The target is an archaeal NrdH-redoxin, a small redox protein with a thioredoxin-like fold.

Target sequence: MTRVVVYTAPNSEWCEKVKQFLKENDIRFDEVDLSKEPERIRELEQKSGQRGVPVIDVDGVIVVGFDEEKLIKALHL

The binder is a nanobody, with three binding loops (CDR1, CDR2 and CDR3) on a supporting framework.

Starting sequence: EVQLLESGGGLVQPGGSLRLSCAASGRTERINLTGWFRQAPGKGREFVATILLAGGTAYYGDSVKGRFTISRDNSKNTAYLQMNSLRAEDTAVYYCAAIDWEQNPNQIRLLYLYWGQGTQVTVSS

The two are predicted to dock like this:
């Protein structure tokens, strides 16, 4: 079972584009909204090497930003 | 750089009310979100409420919905947390937080987090 986690913040077009892409491809995901859990920015930084959103963790494969090609590869689409 | 200063904490009886203030200073024009978090003894920090600068949309933790209201006064760079119908479970140190985020051309948004020093709220008979 593939676990997908998306790190987001409000008012981000790119975060919304990622979520829409995953929904359109029937990918179930957990959302970490950093405005509600800001302590987890450290977790985001540790996983991705930077503090920006969106970040998508696909079973440990980290995709930074809305990078459709990397998402397709990580999700085997 | 942003500094946050909380005030308004204190001792109150169950069912009572308090209003917390969070005054921001420094480069406040870059703050996109202000919020309140709390930490009870022996527990982790819990989300209470946030308010977006743009549009003023507010979000609340499930344990405080309907009892707490977050607001802000942009002319004073100050956010407020109105706490009504207080319960013993609301006893905690309340921290103001602010998030500055910076849009960049690489389809990401950088996040910078600032914390205040905390103000004690004690709800006791």
């Amino acid at each position: 079972m593939t676990r997908v986690v998306v790190y987001t913040a409000p008012n981000s077009e790119w975060c919304e584009k990622v979520k829409q892409f995953l929904k359109e491809n029937d990918i179930r995901f957990d959302e970490v909204d950093l405005s509600k859990e800001p302590e987890r920015i450290r977790e985001l930084e540790q996983k991705s090497g930077q503090r920006g959103v969106p970040v998508i963790d696909v079973d440990g494969v980290i995709v930074v930003g809305f990078d459709e090609e990397k998402l397709i590869k990580a999700l085997h689409l | 750089e942003v500094q946050l200063l909380e005030s308004g904490g204190g001792l109150v009886q169950p069912g009572g009310s308090l209003r917390l203030s969070c005054a921001a200073s420094g480069r406040t024009e870059r703050i996109n979100l202000t919020g309140w978090f709390r930490q009870a003894p022996g527990k982790g920090r819990e989300f209470v409420a946030t308010i977006l600068l743009a549009g003023g949309t507010a979000y609340y933790g499930d344990s405080v919905k309907g009892r707490f209201t977050i607001s802000r006064d942009n002319s004073k760079n100050t956010a407020y947390l109105q706490m009504n119908s207080l319960r013993a479970e609301d006893t905690a140190v309340y921290y103001c937080a602010a998030i500055d985020w910076e849009q960049n051309p690489n389809q990401i948004r950088l996040l910078y987090l600032y914390w205040g020093q905390g103000t004690q709220v004690t709800v006791s008979s």

The site is made mostly of target loops: Ala9 to Ser12, Leu34 to Lys36, Gln50 to Pro54, and Gly65. Helices add Trp14, Pro38 and Ile41, and strands add Thr8 and Val64. Numbering is sequential along each chain, not by an antibody scheme.

All structures and binding effects here come from computation, not from experiment. Each design adds binder substitutions to the best sequence so far, called the template. The first template, the starting nanobody, has no reliably predicted position on the target.

## Design 1: L52A/I108L/R109Y

Binder Leu52 in CDR2 and Ile108 and Arg109 in CDR3 have no assignable contacts. Computed against the template, the design is about flat for binding. It does not settle on the target either, so the starting sequence stays.

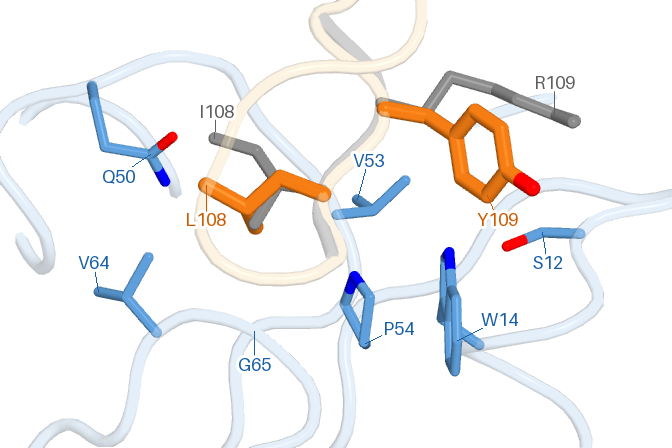
I108L/R109Y near target Ser12, Trp14 and Val53, with old side chains gray, new ones orange and target residues blue. The close-ups each come from a single predicted structure, whose polar contacts are dashed; a bond that most other predictions lack is treated as absent in the text.

## Design 2: L33N/L52K/I108V/L113M

These substitutions span all three loops, again at residues without known partners. With them in place, predicted binding is weaker than for the template. No dependable complex forms, so contacts cannot explain the decline.

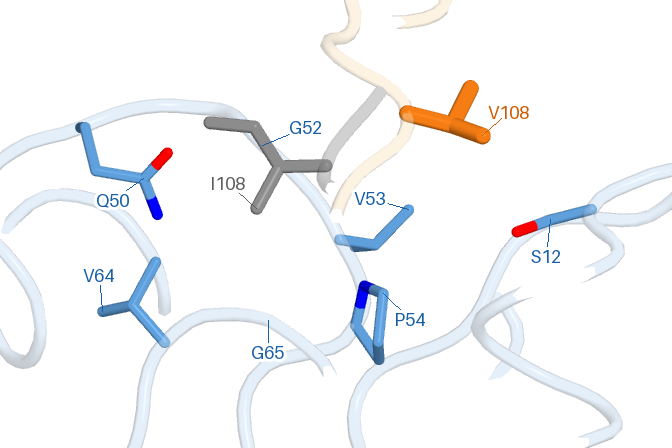
I108V beside target Ser12, Gly52 and Val53.

## Design 3: L33F/T50R/I99L/I108P

Binder Leu33 in CDR1, Thr50 in CDR2, and Ile99 and Ile108 in CDR3 likewise have no defined contacts. The mutant's predicted binding is diminished. Proline stiffens a loop and removes a backbone hydrogen-bond donor, but the placement remains too uncertain to blame it.

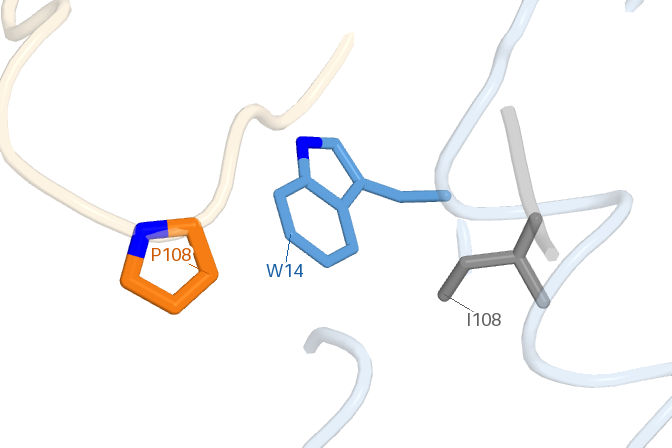
I108P and target Trp14, with the two binders superposed.

## Design 4: A58T/N106G/L110F

Binder Ala58 lies in CDR2, and Asn106 and Leu110 in CDR3, all still without partners. The prediction suggests far better binding, and this design becomes the template.

A defined interface appears. Binder Phe110 packs against target Ala9, Leu34, Ile41 and Val53, and its backbone hydrogen-bonds to that of target Arg51. Binder Gly106 grazes target Ser12, Trp14, Val53 and Pro54, while Thr58 makes no lasting contact. An aromatic ring suits that nonpolar pocket, and glycine may let the loop bend close to the surface, though their contributions cannot be separated.

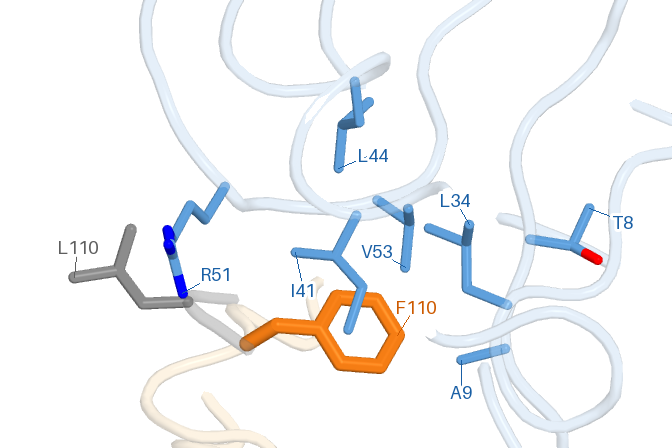
L110F among target Ala9, Leu34, Ile41 and Val53, with the two binders superposed.

## Design 5: Q107L/R109Y/F110L

In CDR3, Gln107 rests on target Trp14, Arg109 lies against target Arg51 and Gly52, and Phe110 fills the pocket. The computed result is strongly negative for binding.

Binder Leu107 touches target Trp14 and Phe66, Tyr109 moves to target Ser12 and the Val53 backbone, and Leu110 only skims target Gln50 to Gly52. Binder Leu111 takes over the contacts with target Ile41, Val53 and the Arg51 backbone, while contacts along target Ala9 to Asn11 disappear. The loop seems to have slipped by one residue, perhaps for want of the ring that held it.

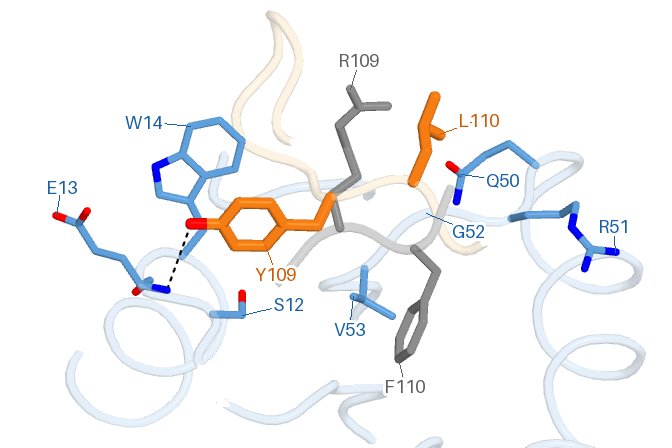
F110L/R109Y near target Ser12, Arg51 and Val53, with the two binders superposed.

## Design 6: Q107R/L113D

Two charges enter CDR3, where Gln107 touches target Trp14 and Leu113 touches target Pro38. With both in place, modelled binding is far weaker than for the template.

Binder Arg107 stays on target Trp14, and Asp113 meets target Ile41 and forms a salt bridge with target Arg51. However, binder Tyr59 leaves target Pro10, Arg109 leaves target Arg51, and Phe110 loses target Ala9. The ion pair may not repay the disturbed packing and the cost of putting charges on nonpolar surfaces.

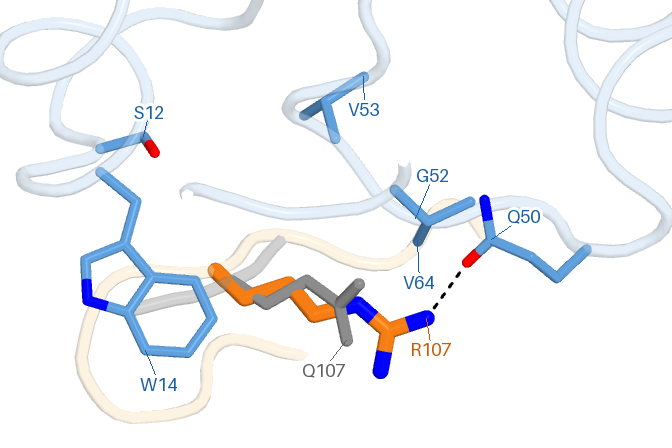
Q107R near target Trp14, Gly52 and Val53.

## Design 7: E29D/Q107M

Binder Glu29 in CDR1 has no steady partner, and Gln107 lies on target Trp14. The mutant's predicted binding is enhanced, and both substitutions enter the template.

Binder Met107 keeps target Trp14 and also reaches Gly52 and Val53, while binder Trp101 gains target Pro10. Asp29 remains out of contact. Methionine is the likelier contributor, since its flexible, nonpolar chain can span the space between the tryptophan and the target's loop.

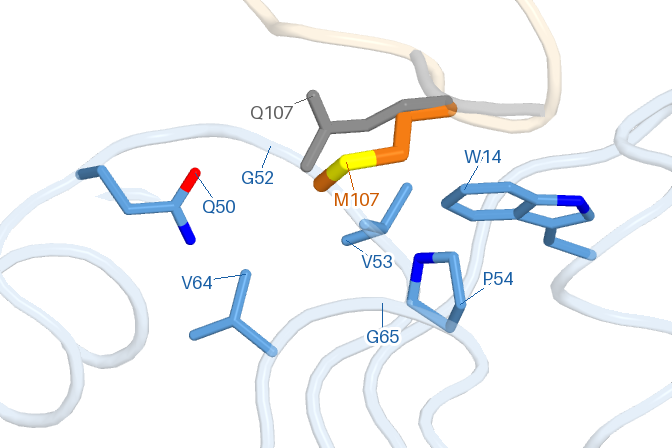
Q107M among target Trp14, Gly52 and Val53.

## Design 8: R109Y

Binder Arg109 in CDR3 lies against target Arg51 and Gly52. Modelling the substitution suggests better binding, and it is carried forward.

Tyr109 packs on target Gly52 alone. A flat ring can lie close to glycine's exposed backbone, and the change removes a positive charge beside target Arg51. Either could explain the gain, which here belongs to one substitution. Its effect was evidently masked in designs 1 and 5, where the loop was unsettled or displaced.

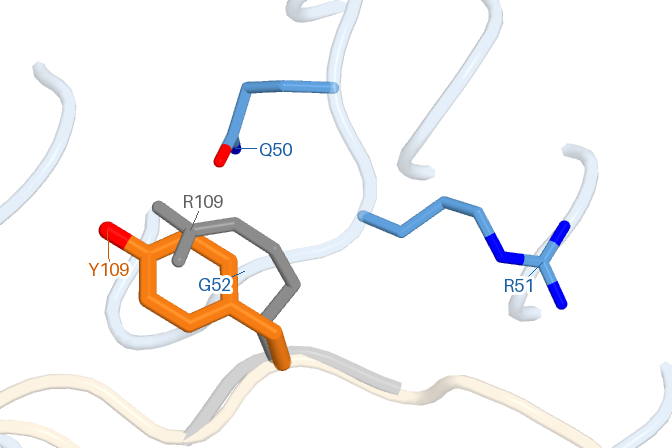
R109Y beside target Gln50, Arg51 and Gly52.

## Design 9: L52F/Y59W/W101F/G106D

Binder Leu52 grazes target Pro10 and Asn11, and both Tyr59 in CDR2 and Trp101 in CDR3 pack on that proline. The backbone of binder Gly106 hydrogen-bonds to target Ser12. Against the template, the computed outcome is sharply negative for binding.

Binder Phe52 now packs on target Pro10 and Asn11, and Trp59 keeps Pro10, but Phe101 loses contact. Asp106 gives up the Ser12 bond and only brushes target Trp14, Val53 and Pro54. Binder Met107 loses target Trp14, and Gln103 loses its bond to the target's Asn11 backbone. Better CDR2 packing apparently cannot offset these CDR3 losses.

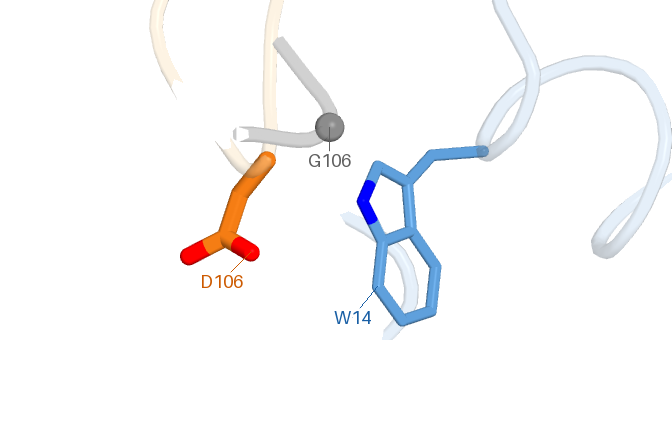
G106D beside target Trp14.

## Design 10: Y59E/I99Y/G106W

Binder Tyr59 sits on target Pro10, Ile99 lightly touches target Leu34, Ser35 and Pro38, and Gly106 bonds to target Ser12. With these substitutions, predicted binding is about the same, and the template stays.

Binder Glu59 forms a salt bridge with target Lys36 but approaches the like charge of target Asp33. Tyr99 packs on target Ser35 and Pro38 and hydrogen-bonds to the Ser35 backbone. Trp106 takes target Trp14 as binder Met107 lets go, and binder Gln103 again loses its hydrogen bond. Gains and losses seem to cancel.

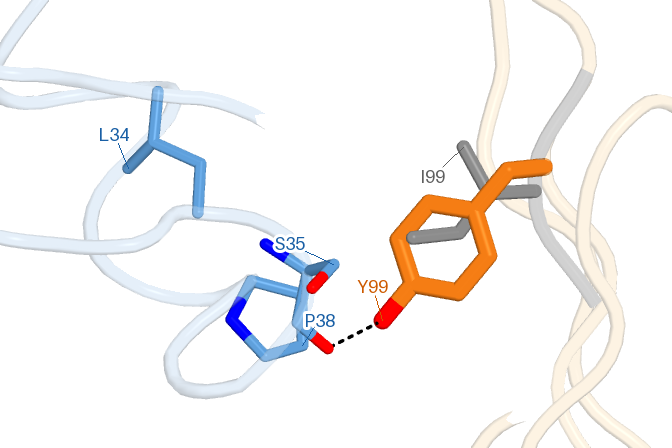
I99Y beside target Leu34, Ser35 and Pro38.

## Design 11: W101T/Q103R/M107R/L113V

In CDR3, Trp101 touches target Pro10, Gln103 bonds to the target's Asn11 backbone, Met107 spans target Trp14, Gly52 and Val53, and Leu113 touches target Pro38. The mutant's predicted binding is greatly diminished, and it has no reliable placement. Shrinking a ring and adding two charges plausibly removes too much nonpolar contact. Arginine at 107 also featured in design 6, though never alone.

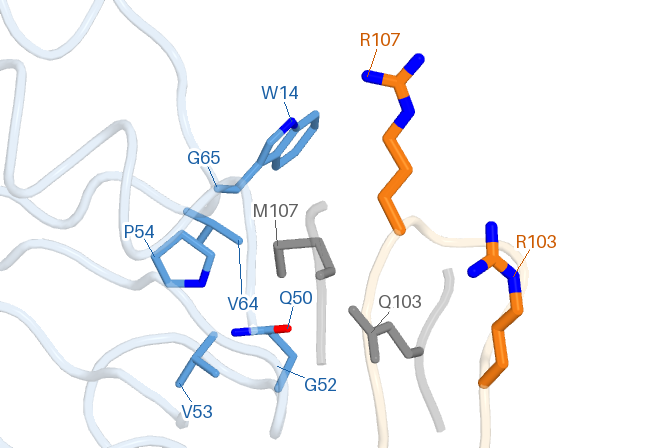
M107R/Q103R near target Trp14, Gly52 and Val53, with the two binders superposed.

## Design 12: L33P/Y59F

Binder Leu33 in CDR1 grazes target Pro10 and Ser35, and Tyr59 packs on Pro10. The model suggests far poorer binding and no longer places the nanobody with confidence. Phenylalanine keeps the ring and drops only a hydroxyl, so proline distorting the end of CDR1 is the more natural suspect, but the pair leaves this open.

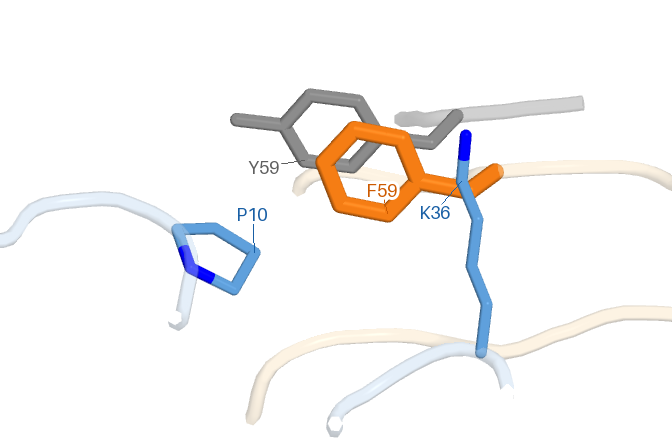
Y59F near target Pro10 and Lys36.

## Design 13: N32S/L53V/L113V

Binder Asn32 in CDR1 and Leu53 in CDR2 have no steady partners, while Leu113 rests on target Pro38. The computed outcome is positive for binding, and all three substitutions join the template.

Binder Val113 keeps target Pro38, and the other two positions stay out of contact, so contacts do not explain the gain. Valine at 113 is at least compatible with this interface, which suggests that design 11 suffered from its other changes.

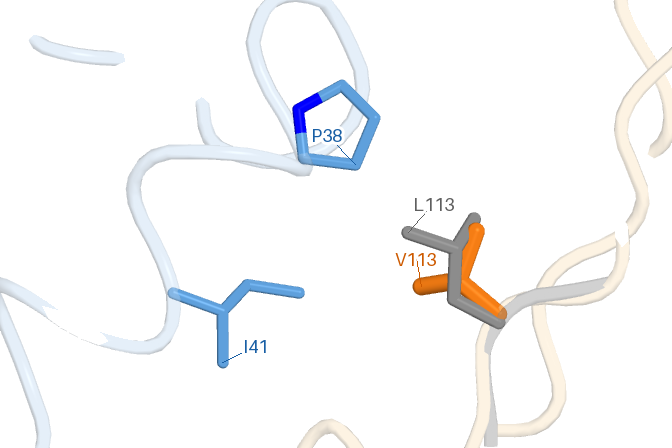
L113V beside target Pro38 and Ile41.

## Design 14: L33P/G106K/F110L

Binder Leu33 grazes target Ser35, and Gly106 skims target Ser12, Trp14, Val53 and Pro54. Phe110 occupies the pocket and hydrogen-bonds through its backbone to target Arg51. With these changes, expected binding is much weaker than for the template.

Binder Leu110 keeps the hydrogen bonds and touches target Leu34, Pro38 and Ile41, but misses Ala9 and Val53. Lys106 lies on target Trp14, which binder Met107 loses. Pro33 makes no contact, and binder Tyr59 leaves target Pro10. Leucine seems unable to span the pocket, although the other substitutions may share the blame.

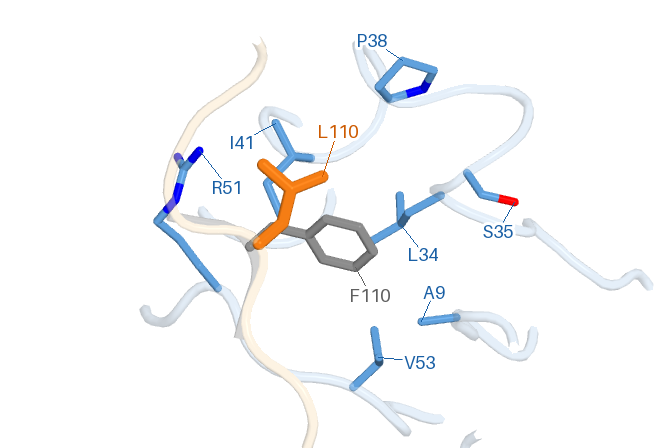
F110L among target Ala9, Leu34, Ile41 and Val53.

## Design 15: L33M/F110Q

Binder Leu33 has only its light touch on target Ser35, whereas Phe110 contacts target Ala9, Leu34, Ile41, Val53 and Arg51. The mutant's modelled binding is severely diminished, and no dependable complex remains. Glutamine is the likelier cause, because a nonpolar pocket offers its amide little to replace the water it would shed.

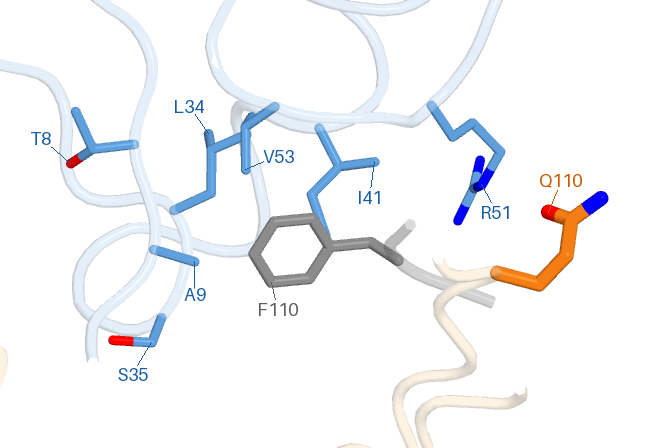
F110Q near target Ala9, Leu34, Ile41 and Val53, with the two binders superposed.

## Design 16: L52A/N104I/P105G/Y112D

Binder Leu52 packs on target Asn11. In CDR3, Pro105 grazes target Trp14, while Asn104 and Tyr112 have no steady partners. The prediction suggests better binding, and this design becomes the template.

None of the new residues holds a contact, and binder Ile108 loses its packing on target Val53. The contacts therefore offer no explanation, though glycine at 105 might let CDR3 adopt its bound shape with less strain.

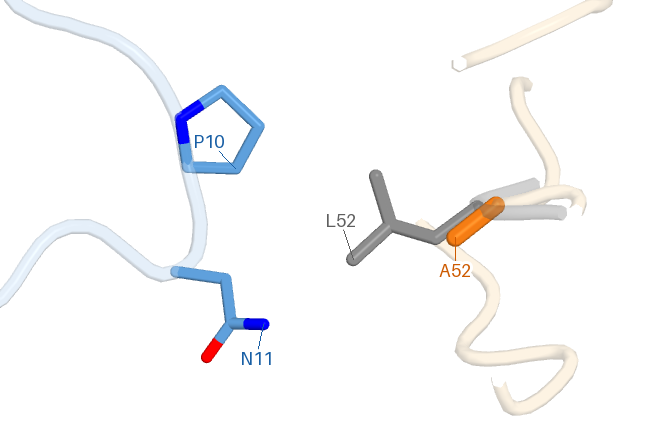
L52A near target Pro10 and Asn11.

## Design 17: Y59W/I99V/G106L/Y109G

Binder Tyr59, Ile99 and Tyr109 pack on target Pro10, Ser35 and Gly52 respectively, and Gly106 skims the surface around target Trp14. The computed result is heavily negative for binding, with no trustworthy placement. Removing the ring that helped in design 8 is a plausible cause, though three other interface positions change with it.

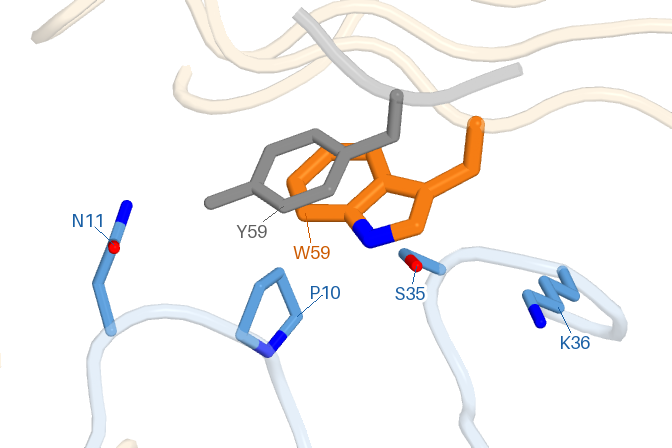
Y59W near target Pro10, Asn11 and Lys36.

## Design 18: G106Y/Y109W/L111S

In CDR3, Gly106 lies near target Trp14, Tyr109 covers target Gly52, and Leu111 just reaches target Arg51. With these substitutions, predicted binding is far weaker than for the template.

Binder Tyr106 packs on target Glu13 and Trp14, Trp109 shifts to target Arg51, and the Ser111 backbone hydrogen-bonds to that arginine. Binder Met107 gains target Val64. Despite these new contacts, the larger rings may spoil the loop's close fit, including its cover of target Gly52.

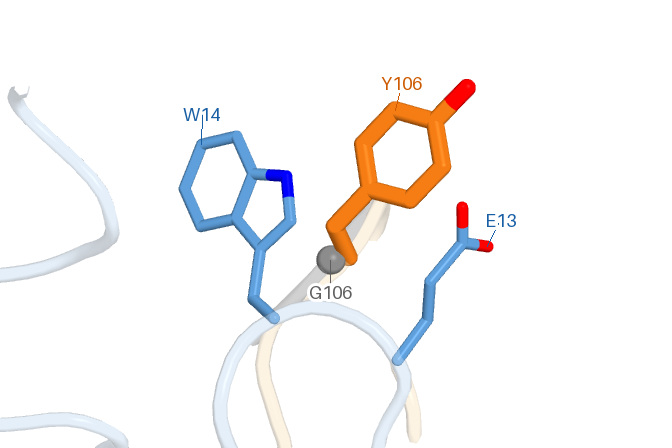
G106Y beside target Glu13 and Trp14.

## What the target favors

The overall best is design 16, which accumulates the substitutions of designs 4, 7, 8 and 13 along with its own. It has a confidently modelled interface and is predicted to bind far better than the start.

Final sequence: EVQLLESGGGLVQPGGSLRLSCAASGRTDRISLTGWFRQAPGKGREFVATIAVAGGTTYYGDSVKGRFTISRDNSKNTAYLQMNSLRAEDTAVYYCAAIDWEQIGGMIYFLDVYWGQGTQVTVSS

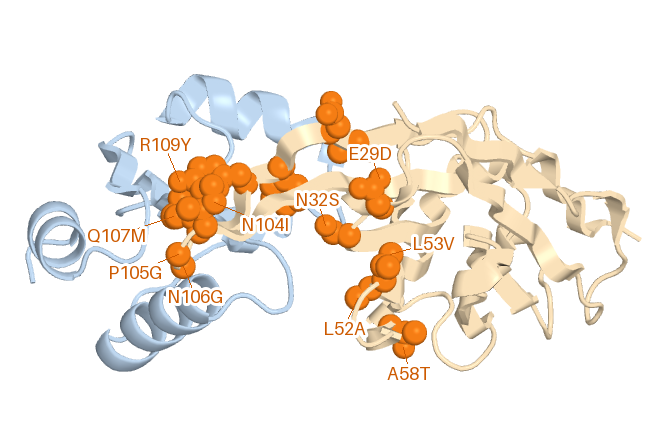
The final complex, with the target pale blue, the binder pale orange and side chains that differ from the start as orange spheres.

The predictions favor an interface centered on binder residues 107 to 110. They prefer phenylalanine at 110 for the pocket of target Ala9, Leu34, Ile41 and Val53, flexible nonpolar methionine at 107 for target Trp14, and tyrosine at 109 over target Gly52. Only the tyrosine's benefit is shown in isolation. Binder Ile108 packs on target Ala9 and Ser12, and backbone hydrogen bonds join 108 to target Val53 and 110 to target Arg51, arguing for preserving the loop's shape.

Around this core, the favored side chains are aromatic or aliphatic. Binder Tyr59 and Trp101 meet target Pro10, and Ile99 meets target Ser35. Binder Val113 and framework Phe37 and Trp115 gather on target Pro38, while Phe37 and Phe47 lie against target Lys36.

Glycine is the safest choice at binder position 106: no design replacing it improves, and several cost Met107 its contact with target Trp14. Though always tested alongside other changes, the choices to avoid are leucine or glutamine at 110, arginine at 107, aspartate at 113, proline at 33, and glycine or tryptophan at 109. The predictions do not favor trading the close nonpolar fit of CDR3 for a salt bridge or a bulkier side chain.